# A minibinder against a Bacteroidota DUF493 protein

Target, a DUF493 domain-containing protein from Bacteroidota: MEDLEALLGRLREKLSEQSWPDVYFFKFIVPTDNEKIGMIYAMFDDSADIQMHESKSNKYTSVSIKTVMIDVESILDIYRKASKIEGIISL

Starting binder, 91 residues: MFFILKEFLKLIKENRDFNPDEIQEIYLKYIDYDIKYEFNDDDDGDDDDDFDAYQRLFSIEFFIYSMSKLYKSGLISVDDAIEILELVLSQ

Here is the predicted structure of the unmutated complex.
């Protein structure tokens, strides 16, 4: 089991192979909770395209975000902010 | 691709246990199959394989990290893990 920064370090290396700004896709799963969903929305500006789907029992919500990101570090910062949301699953 | 997660879901259901160590075995099996590809020679041109393949594998790794953290801490049960996996696979 690795820690978060080890995972992000490998992602940094791979994302650095391409040019930025560019479109990036995020996907998160959280317990269905308006506060947690709002915390995800607060990480992005109005230009982001956000789609949501609920699990069979509506206990979980997946949040998919398509947005332009200006550089690799801003992407990594999103994952770091997301990791502070209790119950979050990042993909 | 969803093959790794489908196999993992099958094991979780059969064993009634979330064991992330099993994902390494599935991942190795997946690499044998899928790096050999499907060389389906077809041009199903919807496939951005090279970069998307890396992104899929990183997404799975991040997903398993997130799920393992929640399961180990007791925040999700086996049934929760099944529902989350089914949500991911439904998309």
């Amino acid at each position: 089991m690795e820690d978060l920064e080890a995972l992000l370090g490998r992602l940094r290396e791979k994302l650095s192979e391409q040019s930025w700004p560019d479109v990036y896709f995020f996907k998160f799963i959280v317990p269905t909770d308006n506060e947690k969903i709002g915390m995800i929305y607060a990480m992005f500006d109005d230009s982001a395209d956000i789609q949501m789907h609920e699990s069979k029992s509506n206990k979980y919500t997946s949040v998919s975000i398509k947005t332009v990101m200006i550089d690799v570090e801003s992407i990594l910062d999103i994952y770091r902010k997301a990791s502070k949301i209790e119950g979050i699953i990042s993909l | 691709m969803f093959f790794i997660l489908k196999e993992f879901l099958k094991l979780i259901k059969e064993n009634r246990d979330f064991n992330p160590d099993e994902i390494q075995e599935i991942y190795l099996k997946y690499i044998d199959y899928d790096i050999k590809y499907e060389f389906n020679d077809d041009d199903d041109g919807d496939d951005d394989d090279d970069f998307d393949a890396y992104q899929r594998l990183f997404s799975i790794e991040f997903f398993i990290y997130s799920m393992s953290k929640l399961y180990k801490s007791g925040l999700i049960s086996v049934d929760d893990a099944i529902e989350i996996l089914e949500l991911v696979l439904s998309q």

The site spanned the target's helices and strands. Binder helix 3 lay against target Leu4, Leu7 and Tyr79 and along the terminal strand, Ile89 to Leu91. Binder helix 4 covered target Ile29 and Tyr60 and reached the polar stretch from Ser55 to Lys59.

All structures and effects on binding here were computed, so they are plausible estimates and not measurements. Each candidate was made from, and compared with, the best design so far, called the template.

## The polar patch and helix 3

Introduced into the template, aspartate in place of Glu83 produced no net change in predicted binding. The shorter acid on helix 4 stopped packing against target Ser55, Ser57 and Tyr60, but kept the hydrogen bonds to both serines and added one to the target's Lys56 backbone. Either acid seemed to suit this polar patch, and Glu83 stayed.

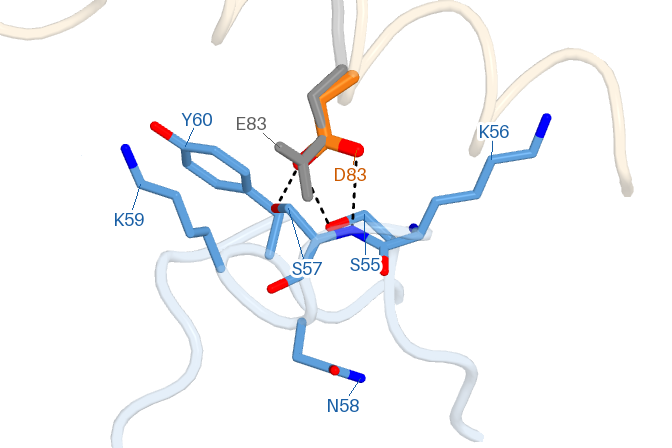
Aspartate (orange) in place of Glu83 (gray), with target residues Ser55 to Tyr60 in blue. Dashes in these pictures mark polar contacts in a single prediction; some don't hold up in repeat predictions, and the text doesn't count them.

The next mutation, leucine in place of Phe62, was judged stabilizing for predicted binding. The ring on helix 3 had touched target Leu4, Leu7, Leu8, Tyr79 and Ser90. Leucine kept Tyr79 and Ser90, left the leucines of the target helix, and picked up target Leu91. A smaller hydrophobic group may have fitted better beside the terminal strand. This candidate became the template.

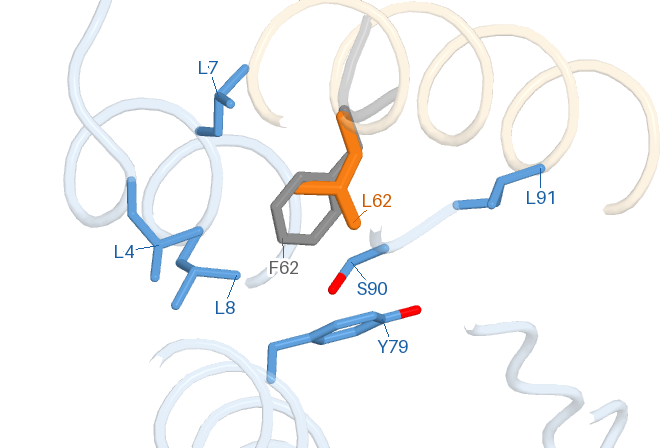
Leucine in place of Phe62, with target Leu4, Leu7, Leu8, Tyr79, Ser90 and Leu91.

Leucine in place of Ala53 probably made no difference to binding, as modelled. Neither side chain made lasting contact from this spot on helix 3, so the added bulk apparently had nothing to bury against. Ala53 was retained.

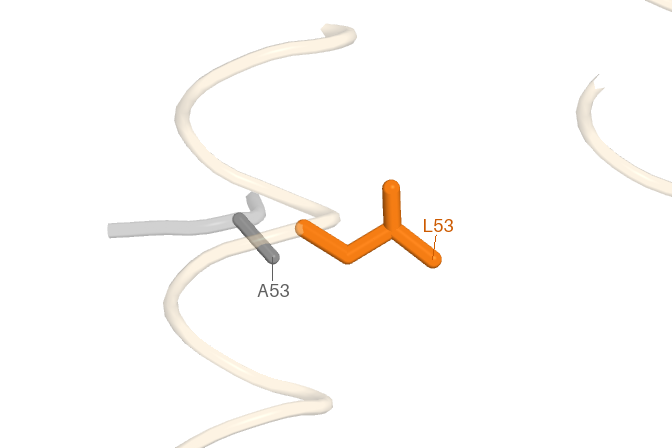
Leucine in place of Ala53, with no target residue near enough to draw.

## The hydrophobic faces of helices 3 and 4

For lysine in place of Met67 with tyrosine in place of Leu87, the predicted effect on binding was strongly unfavorable. Met67 had rested on target Ile89, and Leu87 among target Ile29, His53, Ser55, Tyr60 and Ser62. The new complex could not be placed reliably, leaving its contacts unknown. A charge on a hydrophobic surface or a ring in a snug site could each have been responsible. Both were discarded.

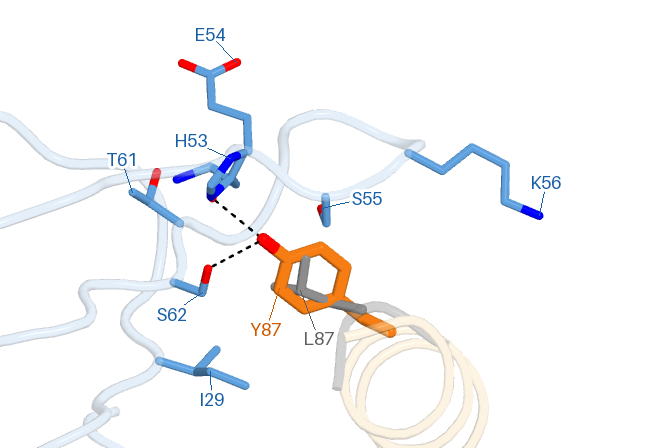
Tyrosine in place of Leu87, with target residues including Ile29, His53, Ser55 and Ser62.

The binder bearing lysine in place of Leu62 underperformed the template in predicted binding. Lysine still lay against target Tyr79 and Leu91, traded Ser90 for Leu7, and hydrogen-bonded to the Leu91 backbone. That bond presumably did not repay the cost of putting a charge in hydrophobic surroundings. Leu62 stayed.

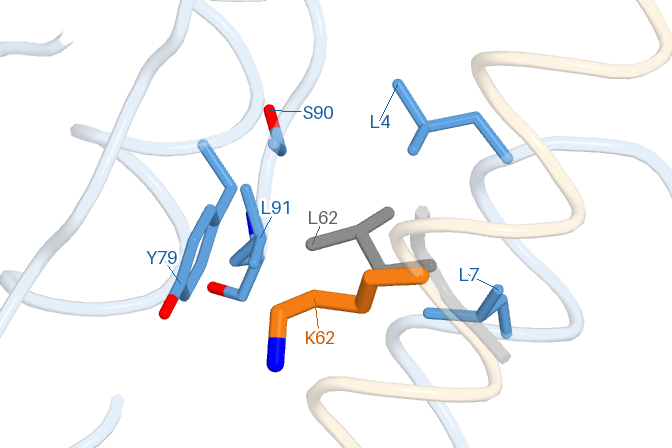
Lysine in place of Leu62, with target Leu4, Leu7, Tyr79, Ser90 and Leu91.

Introduced together, glutamine in place of Leu62 and serine in place of Glu86 produced a large loss in predicted binding. Glutamine held on to target Ser90 but lost Tyr79 and Leu91, while binder position 86 made no persistent contact in either form. This fitted a preference for hydrophobicity at 62, although the serine could also have contributed. Neither was kept.

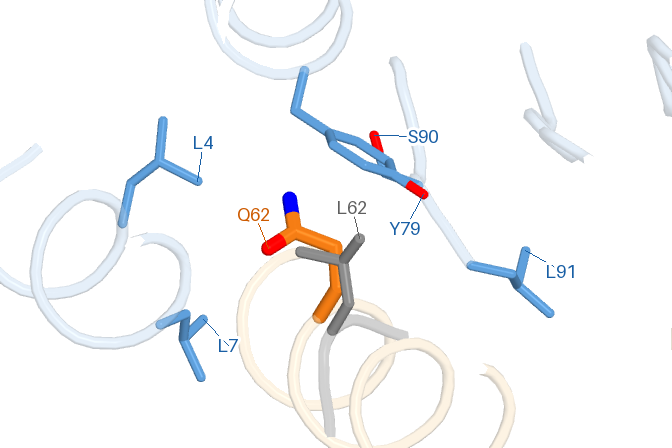
Glutamine in place of Leu62, with target Leu4, Leu7, Tyr79, Ser90 and Leu91.

Isoleucine in place of Phe51, paired with methionine in place of Leu70, was judged destabilizing for predicted binding. Phe51 had reached target Leu15 and Gln18, whereas isoleucine only grazed Gln18. Methionine covered target Gly87 and Ile89 as leucine had. Lost reach at 51 was a plausible cause, but the mutations were not separated, and both were dropped.

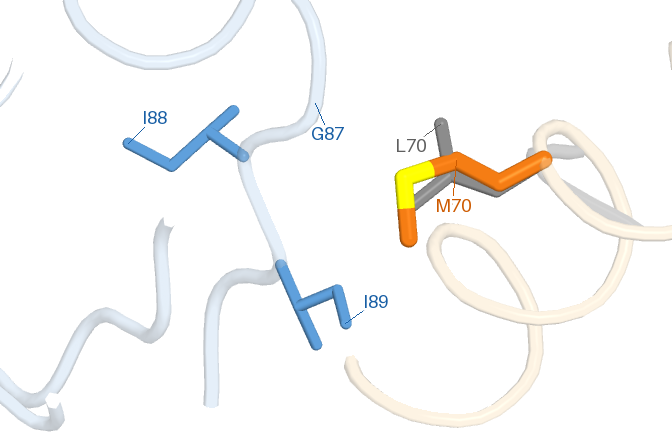
Methionine in place of Leu70, with target Gly87, Ile88 and Ile89.

## The edges of the interface

Tryptophan in place of Tyr65 probably left binding unchanged, according to the prediction. Like tyrosine, it lay over target Asp3, Leu4 and Leu7. It also touched target Met1 and exchanged packing on Glu2 for a hydrogen bond to that residue's backbone. Either large ring seemed able to cover the start of the target helix. Tyr65 remained.

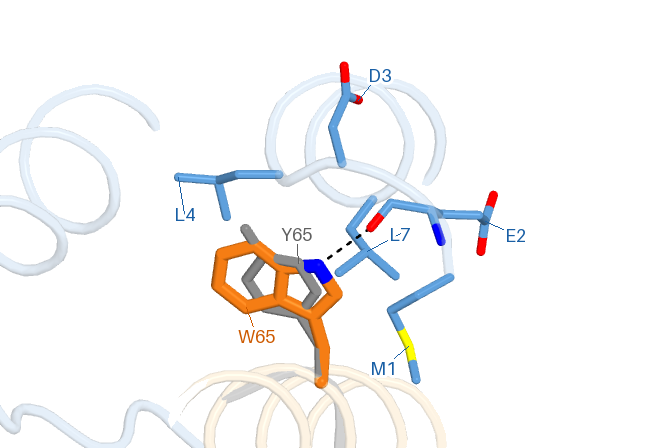
Tryptophan in place of Tyr65, with target Met1 to Leu4 and Leu7.

For histidine in place of Tyr65 with serine in place of Ile76, the computed effect on binding was unfavorable. Histidine still covered target Asp3, Leu4 and Leu7 and hydrogen-bonded to the Glu2 backbone. In the binder loop, serine lost the faint contact Ile76 had made with target Tyr60. Either the smaller, more polar ring or the lost hydrophobic loop residue might have mattered. The template was unchanged.

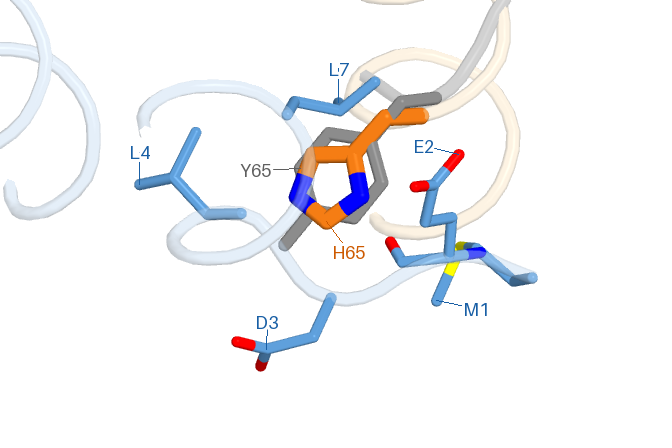
Histidine in place of Tyr65, with target Met1 to Leu4 and Leu7.

The binder bearing tryptophan in place of Asp80 was predicted to bind less well than the template. The aspartate on helix 4 had formed a salt bridge with target Lys59 and a hydrogen bond with Tyr60. Tryptophan lost both, and its packing against target Tyr60 and Ile89 apparently could not replace them. Asp80 stayed.

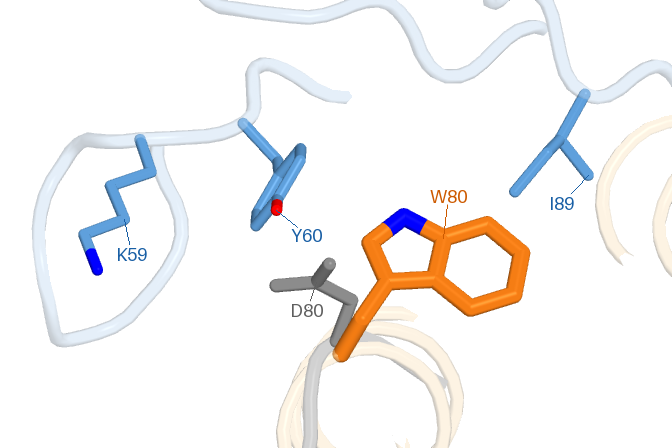
Tryptophan in place of Asp80, with target Lys59, Tyr60 and Ile89.

## Helix 3 and its flanking loops

Introduced into the template, proline in place of Glu61 and threonine in place of Ser66 produced a gain in predicted binding. Proline gave up a salt bridge with target Arg10 and only brushed Leu7. Threonine preserved serine's packing on target Ile89 and its hydrogen bond to the Ser90 backbone.

Elsewhere, binder Tyr54 left target Lys14, and binder Phe58 left target Leu7 and Leu11. Binder Met1 met target Leu91, binder Asp52 met target Phe25, and binder Gln55 hydrogen-bonded to the target's Val23 backbone. Proline, which tends to bend helices, may have tilted helix 3 toward the strands, but neither mutation could be credited alone. Both entered the template.

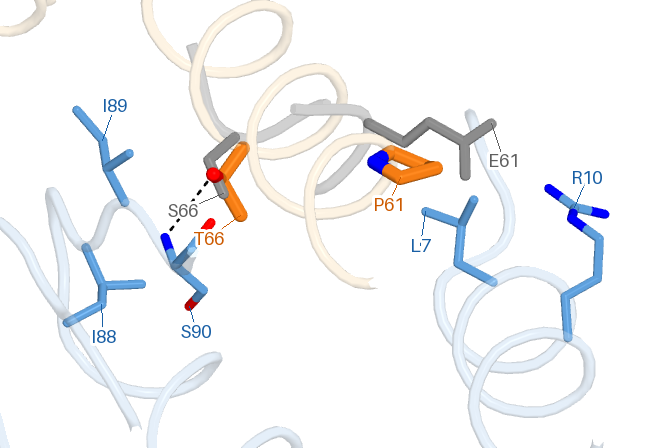
Proline in place of Glu61 and threonine in place of Ser66, with target Leu7, Arg10 and Ile88 to Ser90.

Leucine in place of Asp47 was judged neutral for predicted binding. This binder loop position had no stable contact before or after, which probably explained the indifference to its charge. Asp47 was retained.

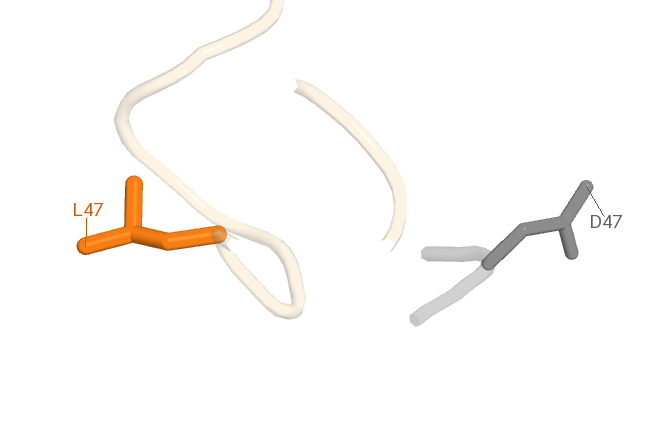
Leucine in place of Asp47, with the old binder laid onto the new pose and no target residue near enough to draw.

Tyrosine in place of Pro61 probably impaired binding, as modelled. It turned a glancing contact with target Leu7 into real packing and hydrogen-bonded to target Glu2. However, the strand contacts of binder Met1, Asp52 and Gln55 that had arrived with proline disappeared, and binder Tyr54 returned to target Lys14. This suggested that proline mattered through the placement of the helix. It stayed.

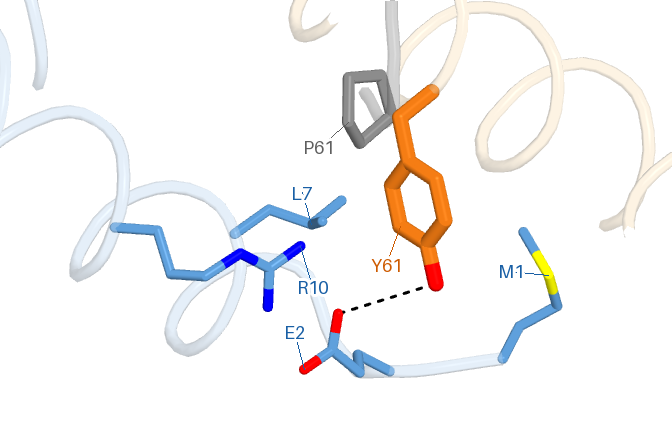
Tyrosine in place of Pro61, with target Met1, Glu2, Leu7 and Arg10.

For lysine in place of Ile76, the predicted effect on binding was strongly unfavorable. Only a marginal contact with target Tyr60 was lost locally, too little to explain the result. The same strand contacts vanished, and binder Phe58 returned to target Leu7 and Leu11. Isoleucine may have supported the binder's own fold, which would also fit the earlier serine candidate. Ile76 remained.

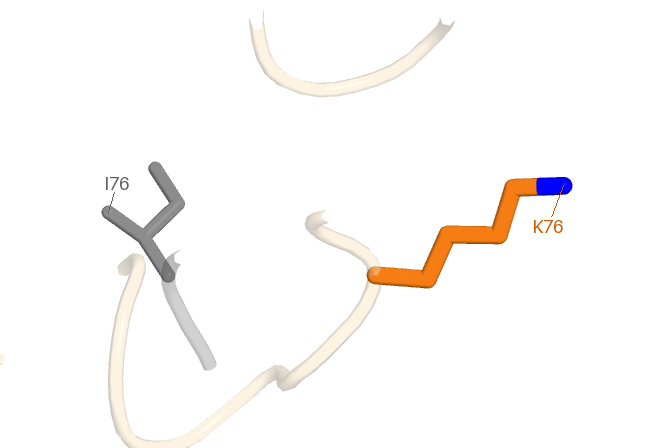
Lysine in place of Ile76, with the old binder laid onto the new pose and no target residue near enough to draw.

The binder bearing alanine in place of Ser59 performed like the template in predicted binding. Both small side chains on helix 3 sat against target Leu91, so the hydroxyl appeared dispensable. Ser59 was kept.

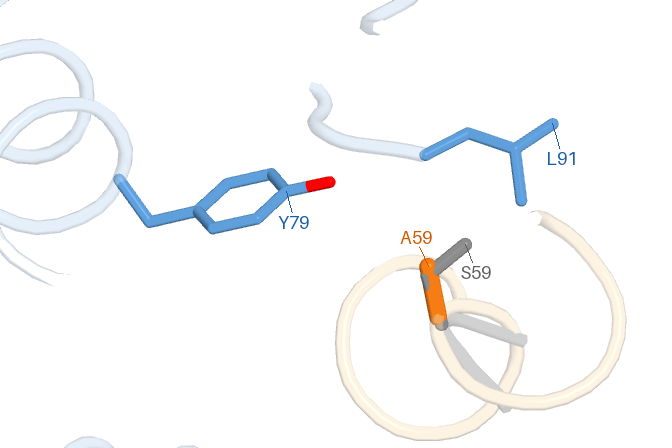
Alanine in place of Ser59, with target Tyr79 and Leu91.

## Helices 3 and 4 against the strands

Introduced together, leucine in place of Pro61 and phenylalanine in place of Val88 produced a large loss in predicted binding. Leucine packed against target Leu7, and the strand contacts of binder Met1, Asp52 and Gln55 were lost, as with tyrosine at 61. On helix 4, phenylalanine exchanged valine's contact with target Ile29 for Lys27 and Leu91. Removing proline likely contributed, and the ring may have added crowding. Neither was carried forward.

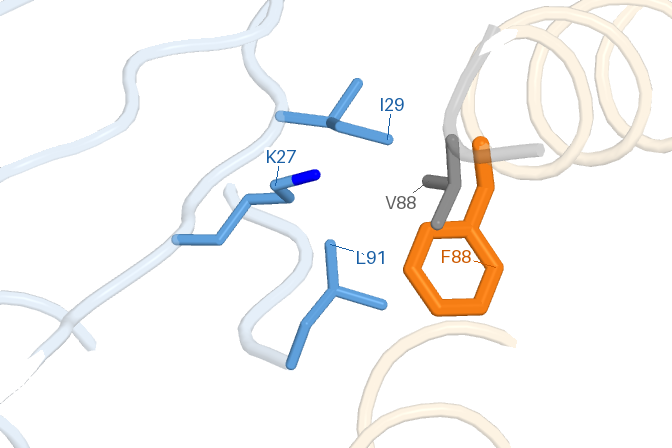
Phenylalanine in place of Val88, with target Lys27, Ile29 and Leu91.

Leucine in place of Ser59 with leucine in place of Ile84 was judged destabilizing for predicted binding. Leu59 reached beyond target Leu91 to Leu11 and Tyr79, while Leu84 kept target Tyr60 and Ile89 but lost Ile29. Binder Leu87 also left target His53. Bulk at 59 or the altered branching at 84 could have disturbed the fit. Both were dropped.

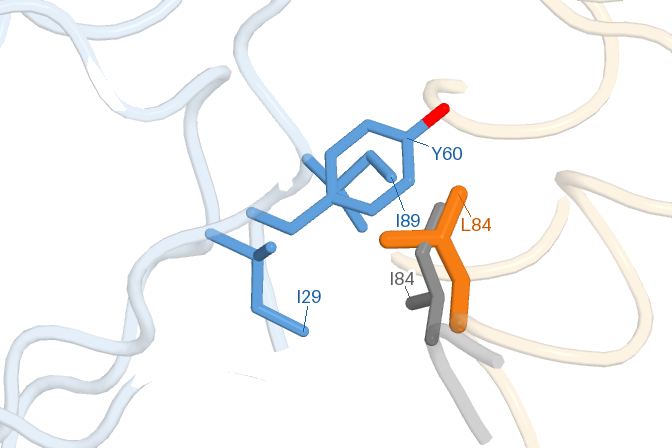
Leucine in place of Ile84, with target Ile29, Tyr60 and Ile89.

Phenylalanine in place of Tyr54 with leucine in place of Val88 probably made no difference to binding, as computed. Neither ring at 54 engaged the target consistently. Leu88 kept target Ile29 and added Lys27 and Leu91, with no evident benefit from the extra packing. The template stood.

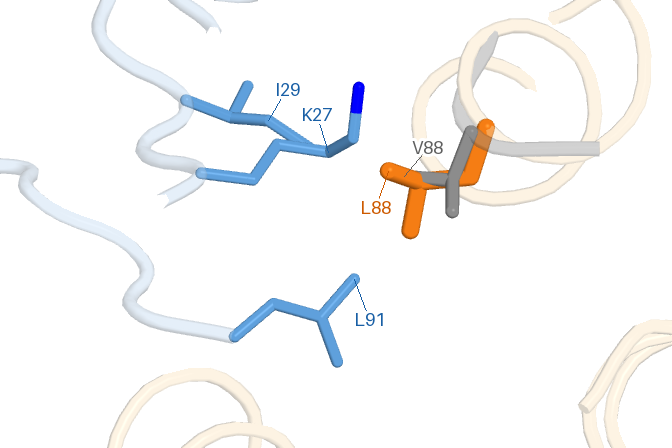
Leucine in place of Val88, with target Lys27, Ile29 and Leu91.

For phenylalanine in place of Tyr54 alone, the predicted effect on binding was neutral. The position again had no lasting contact, so its hydroxyl seemed unimportant. This also implied that leucine at 88 had been roughly neutral. Tyr54 stayed.

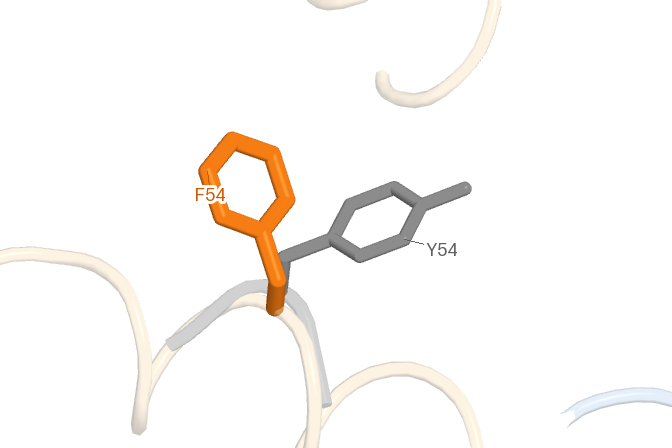
Phenylalanine in place of Tyr54, with no target residue near enough to draw.

## The whole interface

The best design carried proline in place of Glu61, leucine in place of Phe62 and threonine in place of Ser66. Its interface was modelled with confidence, and it was predicted to bind better than the starting binder.

Final sequence: MFFILKEFLKLIKENRDFNPDEIQEIYLKYIDYDIKYEFNDDDDGDDDDDFDAYQRLFSIPLFIYTMSKLYKSGLISVDDAIEILELVLSQ

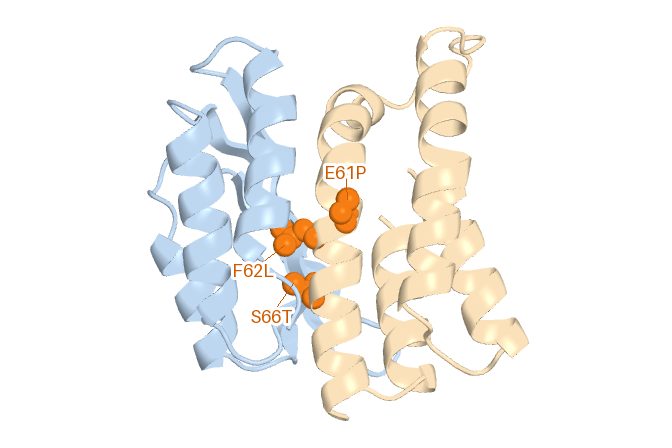
The final complex, with the target in pale blue, the binder in pale orange and the side chains that differ from the start as orange spheres.

The predicted interface centered on the target's terminal strand. Binder Phe63, Thr66, Met67, Leu70 and Ile84 surrounded target Ile89, while binder Phe63 and Thr66 hydrogen-bonded to the Ser90 backbone. The predictions favored leucine at binder position 62, against target Tyr79, over a ring or a charge. They also favored proline at 61, adopted together with threonine at 66. A small residue at 59 and a large aromatic at 65 were compatible with this arrangement.

On helix 4, the predictions favored an acid at 80 facing target Lys59, and accepted either acid at 83 beside target Ser55 and Ser57. Aliphatic residues at 84, 87 and 88 covered the target's strands, and isoleucine at 76 was worth keeping despite its slight contact.

The predictions argued against lysine at 62 or 76, replacing the salt bridge at 80 with bulk, and removing Pro61. Rings at 87 or 88 were suspect, though tried only in pairs. Mutations at the non-contacting positions 47, 53 and 54 brought no predicted gain, and extra contacts alone were a poor guide to predicted binding.